# Nanobody mutants against a Sua5/YciO/YrdC/YwlC family protein

The target is a bacterial Sua5/YciO/YrdC/YwlC family protein.

Target sequence: MHTVLLAQTDTTVGFLSQDARKLALIKERPDNKPFIQSFDSLQRYSEMGGRVPQKFKNRVRRSKAKTFVINNRSIRIVSSGEHHHLLKQYGWLYSTSANAKGCAFERGFAQSQADIVVEDSRGLYEGKPSSIYRLNAKQIKRLR

Starting nanobody, numbered sequentially along the chain: EVQLVESGGGLVQAGGSLRLSCVASGISIENRNMAWYRQPPGNERDWVATINKRIPVPADSVKGRFTVSRDNAKNTLYLQMNSLEPEDTATYYCWDREDGIWGQGTLVTVSS

Predicted complex (target, then binder):
């Protein structure tokens, strides 16, 4: 899928796509800088080769607005809420904040870069960033 | 191979007008998401205006003064710049979102 979406995520207004290169071009970022990958379920993450130790599966599955760094990849599981409904249509999407490099969110720019604008009752606005955790076989440790 | 070539830059007095052109080859620009960016001397590149399909969207800083348009028959993107100010001095770049291609740029200098 090469379409660029503009939508409110579970944290902030974002650009979303399965095409990380397009997001990198819009954000003027190097291709080697990864975007957060959001999944509609933990099962989806597992089907794509992801692994979470059994003891942490329920914490990850039930997480809200939390990003997990696993093997140097930033992922999010969005199992419920309005953003889940969008994610379920695709299974997973890369995401990044919907702003020009070094700028705050501006709707004109954001809409100009998107192929599709998905707006639900929440509207489109800048929200709080997610909490970030490192997850490995031993522990879940908060990084920010 | 996709190429974008800008032209129409030059020296102009404040309050004046210029029209920039961006001729595309290797693609049809019809309905593509295309944009103009500019890089002021010593600064980072700034978004100026986008045209997506038939909808032009200017940045707030140039709204009412700059208009982006395209001529599909000539495969050319335009930027009409009116009421130019010294702060508009920059190298102007044409950009294609689909392939991530930049032109080489055309210099616009606005003197007071």
């Amino acid at each position: 899928m090469h379409t660029v979406l503009l939508a409110q995520t579970d944290t902030t207004v974002g650009f979303l796509s399965q095409d990380a290169r397009k997001l990198a071009l819009i954000k003027e970022r190097p291709d080697n800088k990864p975007f957060i990958q959001s999944f509609d379920s933990l099962q989806r993450y597992s089907e794509m080769g992801g692994r979470v130790p059994q003891k942490f599966k329920n914490r990850v599955r039930r997480s809200k607005a939390k990003t997990f760094v696993i093997n140097n990849r930033s992922i999010r599981i969005v199992s419920s809420g309005e953003h889940h409904h969008l994610l379920k249509q695709y299974g997973w999407l890369y995401s990044t904040s919907a702003n020009a490099k070094g700028c705050a969110f501006e709707r004109g720019f954001a809409q100009s870069q998107a192929d599709i604008v998905v707006e639900d009752s929440r509207g489109l606005y800048e929200g709080k960033p997610s909490s970030i955790y490192r997850l490995n076989a031993k522990q879940i440790k908060r990084l920010r | 191979e996709v190429q974008l070539v800008e032209s129409g830059g030059g020296l102009v007095q404040a309050g004046g007008s210029l029209r920039l052109s961006c001729v595309a080859s290797g693609i049809s620009i019809e309905n593509r998401n295309m944009a103009w960016y500019r890089q002021p001397p010593g600064n980072e590149r700034d978004w100026v205006a986008t045209i997506n399909k038939r909808i032009p969207v200017p940045a707030d800083s140039v709204k009412g003064r700059f208009t982006v348009s395209r001529d599909n028959a000539k495969n050319t993107l335009y930027l009409q710049m009116n009421s130019l100010e010294p702060e508009d001095t920059a190298t102007y770049y044409c950009w294609d979102r689909e392939d991530g291609i930049w032109g080489q740029g055309t210099l616009v200098t606005v003197s007071s």

Nothing was measured in the laboratory, so all structures and changes in binding are computed predictions.

## E98D

Q: The binder's Glu98, in CDR3, forms a salt bridge with target Lys22 but lies near the like-charged target Asp115. What does E98D do?

A: The mutant ranks about level with its parent, the starting design, and is not kept. Asp98 holds the bridge and sits clear of Asp115, so either acid seems to serve.

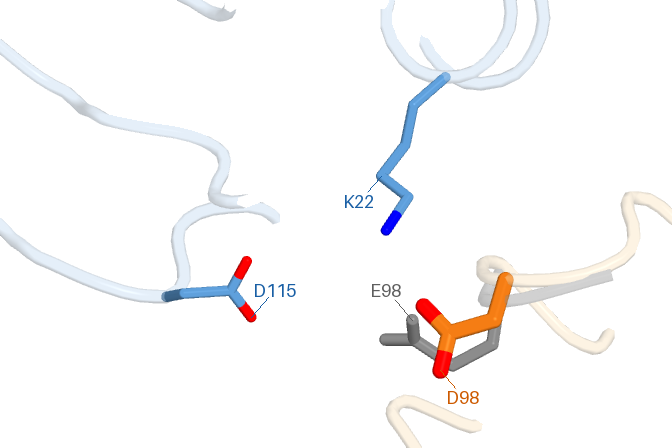
E98D near target Lys22 and Asp115, with the old side chain gray, the new one orange and target residues blue. The close-ups each come from a single predicted structure, whose polar contacts are dashed; the description keeps to bonds found in a majority of the models.

## V57P and R97H

Q: Binder Val57, in CDR2, rests against target Gly108 and Ser112. Binder Arg97 lies near target Lys22, touches Ile26, hydrogen-bonds to the Gln113 backbone and pairs with Asp115. How do V57P and R97H fare?

A: They are predicted to impair binding, and the mutant cannot be placed reliably. Histidine may lack arginine's reach and charge, or proline may distort CDR2.

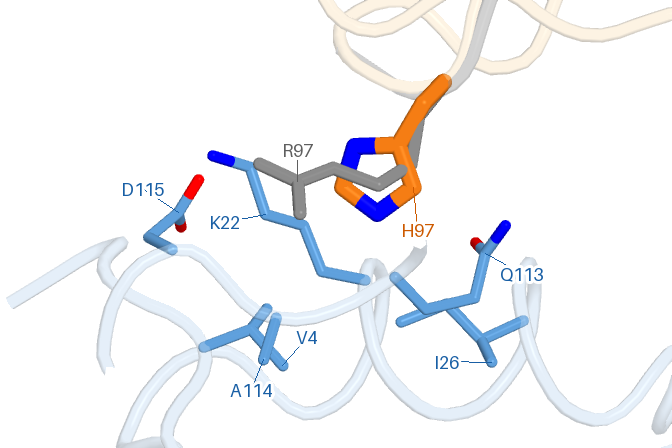
R97H laid onto the parent's pose, near target Ile26, Gln113 and Asp115.

## N52Q

Q: Binder Asn52, in CDR2, hydrogen-bonds to the backbone of target Ala114. Does N52Q matter?

A: The ranking hardly moves, and the parent stays. Gln52 makes the same bond, suggesting room for a longer amide.

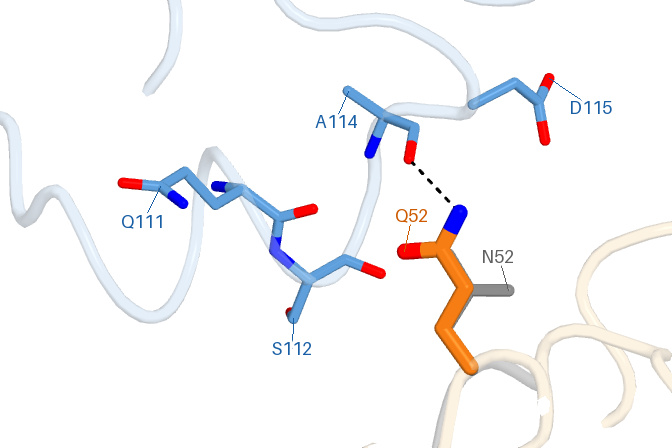
N52Q near target Ser112 and Ala114.

## R97K and G100D

Q: In CDR3, Arg97 bridges to target Asp115 and Gly100 grazes target Leu25. What follows from R97K with G100D?

A: This is a poorer predicted binder, with an uncertain pose. Lysine keeps the charge but may not reproduce arginine's hydrogen bonding, and aspartate may sit badly beside a leucine.

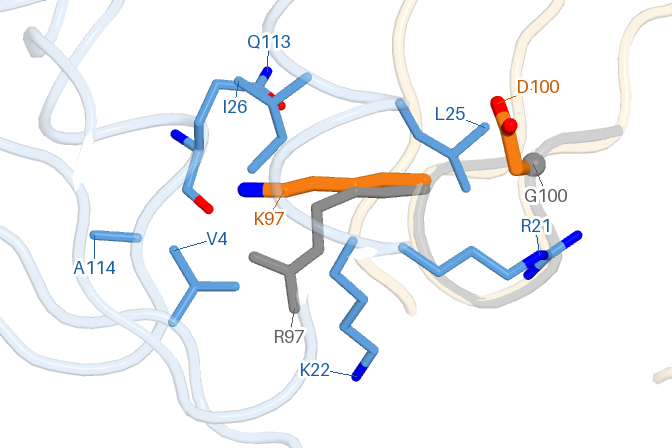
R97K and G100D laid onto the parent's pose, near target Lys22, Leu25 and Gln113.

## N52S, V57L and G100A

Q: The binder's Asn52 bonds to target Ala114, Val57 lies against Gly108 and Ser112, and Gly100 brushes Leu25. What about N52S, V57L and G100A?

A: The mutant ranks lower. No dependable pose emerges, so contacts cannot show which replacement is responsible.

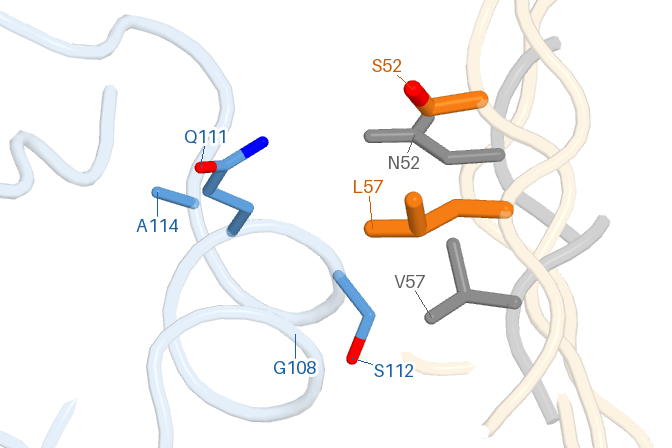
V57L and N52S near target Gly108, Ser112 and Ala114.

## N33I, E98D and D99E

Q: Binder Asn33, in CDR1, hydrogen-bonds to the backbone of target Ser112. Binder Glu98 pairs with Lys22, and the backbone of binder Asp99 bonds to Arg21. How do N33I, E98D and D99E compare?

A: They are predicted to improve binding greatly, and this mutant becomes the parent. Ile33 nestles against target Gln113, Asp98 keeps the salt bridge, and Glu99 only skims Arg21 and Leu25. Binder Thr50 gains a hydrogen bond to Gln113, and binder Asn52 gains one to the Ser112 backbone. E98D alone changed little, so the gain probably involves position 33, position 99 or both.

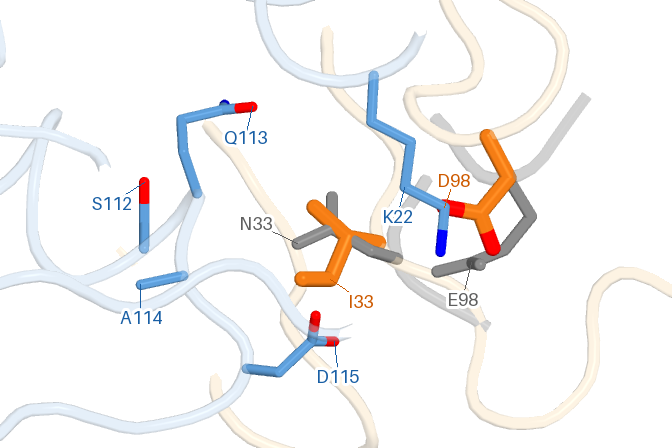
E98D and N33I near target Lys22, Ser112 and Gln113.

## I55M and P56A

Q: Ile55 and Pro56, in CDR2, make no lasting contact with the target. What do I55M and P56A change?

A: Predicted binding is much the same, and neither is retained. Both positions stay off the target. Binder Arg54 gains a bond to the Asp115 backbone while Asn52 loses its bond to Ala114, perhaps an even trade.

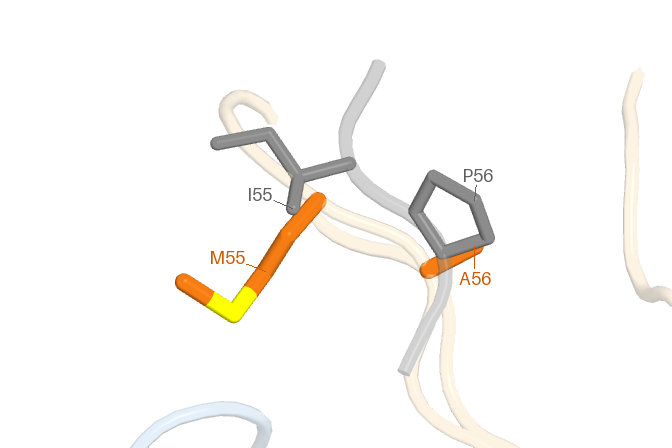
I55M and P56A, with no target residue close enough to draw.

## I33N, P56A and E99D

Q: Binder Ile33 leans on target Gln113, Pro56 has no steady partner, and Glu99 skims target Arg21 and Leu25. What happens with I33N, P56A and E99D?

A: The mutant ranks far worse. Asn33 and Asp99 recover their original hydrogen bonds, but Thr50 loses its bond to Gln113. Since P56A was tolerated alongside I55M, the two reversions are the likelier cause.

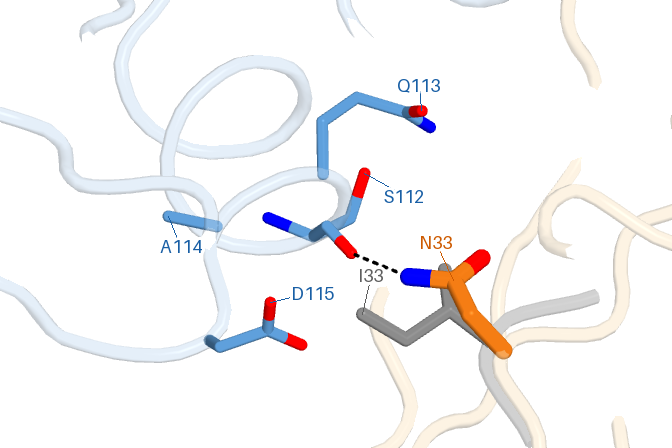
I33N near target Ser112 and Gln113.

## I33T

Q: What if only Ile33, the binder residue leaning on target Gln113, is replaced, as in I33T?

A: This mutant is predicted to bind more weakly. Thr33 just brushes target Ser112, and the bond from binder Thr50 to Gln113 disappears again. Isoleucine's larger nonpolar surface may hold Gln113 in position for that bond.

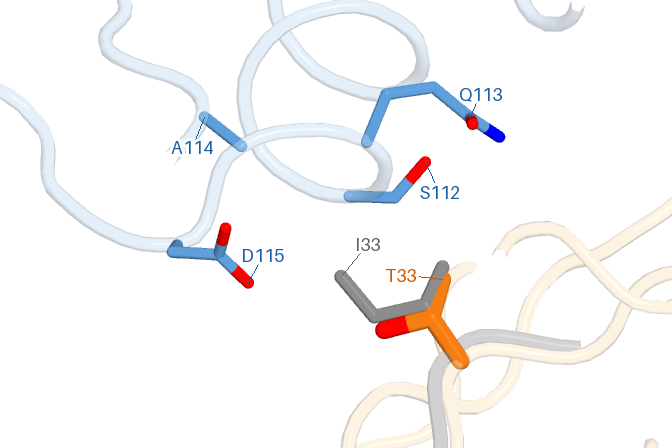
I33T near target Ser112 and Gln113.

## I33L and T50V

Q: Binder Ile33 contacts target Gln113, while binder Thr50 touches Ser112 and hydrogen-bonds to both Ser112 and Gln113. How do I33L and T50V do?

A: The pair ranks far lower, leaving the pose in doubt. Valine lacks the hydroxyl those bonds probably need, though leucine's different branching could also contribute.

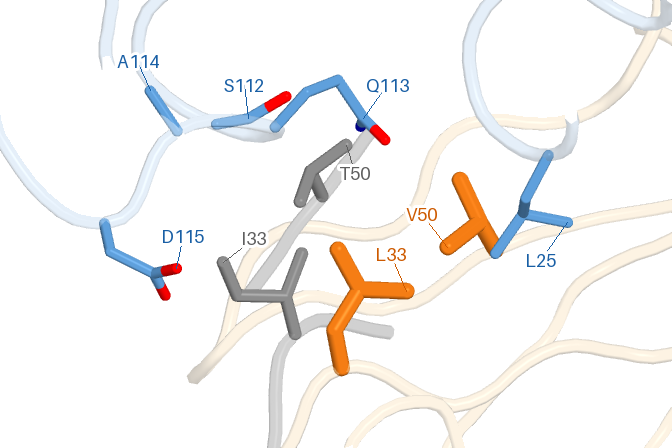
I33L and T50V near target Ser112 and Gln113.

## V57Q and W95M

Q: Binder Val57 covers target Gly108 and Ser112, and Trp95, in CDR3, presses against target Gln113. What comes of V57Q with W95M?

A: The result is a much poorer predicted binder with no trustworthy pose. A compact valine may suit the helix surface exposed at Gly108, and flexible methionine may be no substitute for a broad ring.

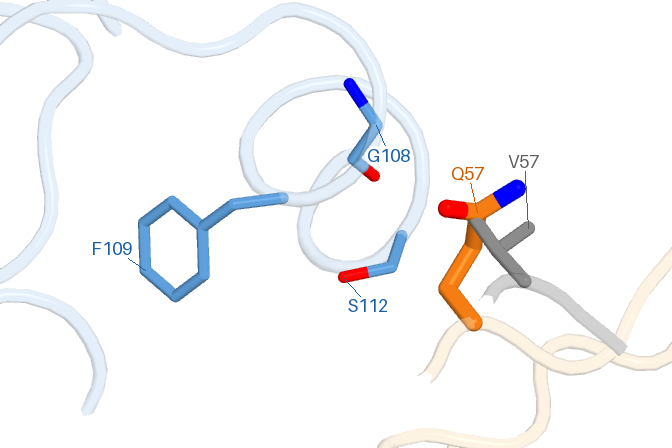
V57Q near target Gly108, Phe109 and Ser112.

## T50S and I55G

Q: Binder Thr50 both touches target Ser112 and bonds to Ser112 and Gln113, while Ile55 stays off the target. Where do T50S and I55G land?

A: The mutant ranks higher and takes over as parent. Ser50 keeps the hydrogen bonds without the packing, and Gly55 makes no steady contact. Binder Arg54 gains bonds to the backbones of target Gln111 and Ala114, binder Trp47 reaches target Glu106, and Asn52 releases Ala114. A smaller residue at 50 or a more flexible loop may let CDR2 settle closer.

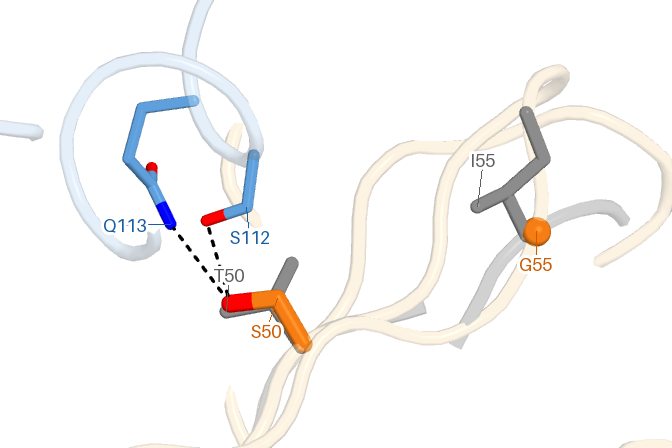
T50S and I55G with target Ser112 and Gln113.

## N52F, A59V and G100K

Q: Binder Asn52 bonds to the target's Ser112 backbone, while Ala59 and Gly100 lightly touch target Glu106 and Leu25, respectively. What is the effect of N52F, A59V and G100K?

A: Predicted binding is much weaker, and the pose is unresolved. Phenylalanine cannot make the amide's hydrogen bond, but added bulk at any of these sites could be responsible.

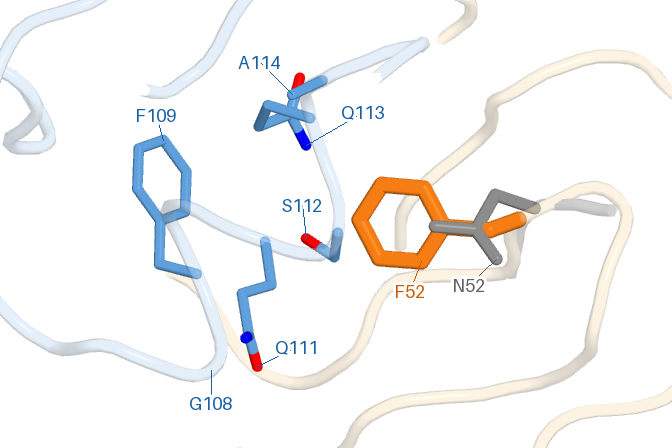
N52F laid onto the parent's pose, near target Gln111, Ser112 and Ala114.

## R54Y and G100H

Q: Binder Arg54 hydrogen-bonds to the backbones of target Gln111, Ala114 and Asp115, and Gly100 grazes target Leu25. How do R54Y and G100H turn out?

A: They rank far worse, without a reliable placement. Arginine can likely donate bonds to the backbone carbonyls where the target helix ends, an arrangement tyrosine cannot copy. Histidine may also crowd position 100.

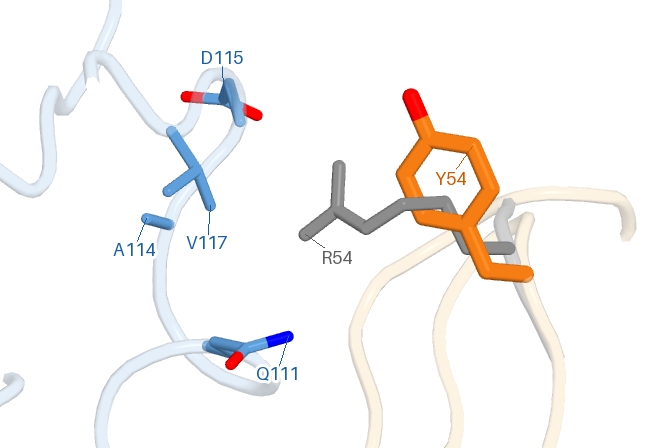
R54Y near target Gln111, Ala114 and Asp115.

## A35N

Q: Binder Ala35, in CDR1, only just reaches target Gln113. What does A35N do?

A: It is predicted to improve binding and is kept. Asn35 hydrogen-bonds to Gln113, probably supplying a polar partner that alanine could not. Binder Trp95 shifts its contact from Gln113 to Leu25, and Asn52 adds a bond to the target's Gln111 backbone.

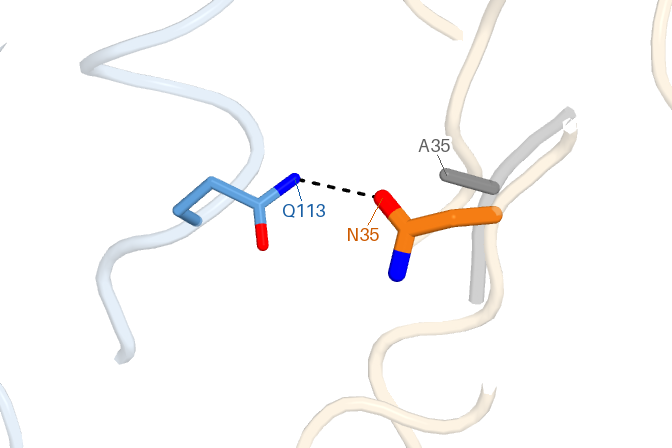
A35N beside target Gln113.

## The final design

The best design carries N33I, A35N, T50S, I55G, E98D and D99E. It ranks far above the start, and its interface is predicted with confidence.

Final sequence: EVQLVESGGGLVQAGGSLRLSCVASGISIENRIMNWYRQPPGNERDWVASINKRGPVPADSVKGRFTVSRDNAKNTLYLQMNSLEPEDTATYYCWDRDEGIWGQGTLVTVSS

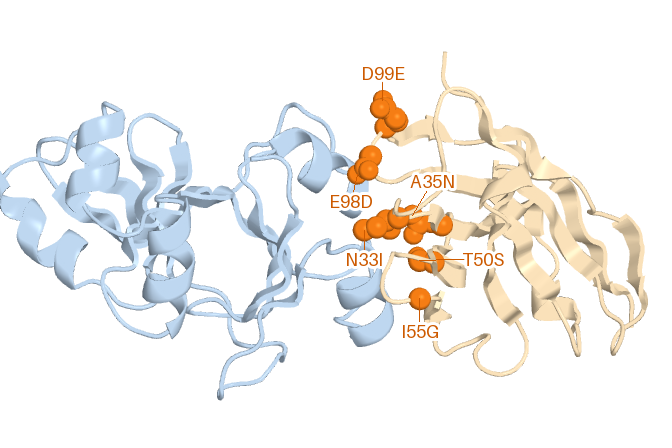
The final complex, with the target pale blue, the binder pale orange and changed side chains as orange spheres.

## What the target wants

The predictions favor a binder that surrounds target Ser112 and Gln113, with a nonpolar isoleucine at 33, an amide at 35 and a small hydroxyl side chain at 50. Binder Asn52 and Arg54 hydrogen-bond to the target backbone at the end of that helix. Trp47 and Val57 cover the area around target Gly108, and Trp95 covers Leu25 and Ile26. Charge pairing calls for arginine at 97, opposite target Asp115, and an acid at 98, opposite Lys22.

The predictions disfavor threonine, and probably asparagine, at 33. Removing the hydroxyl at 50, putting aromatic rings at 52 or 54, and replacing Val57, Trp95, Arg97 or Gly100 also look risky, although these changes were tried only in combinations.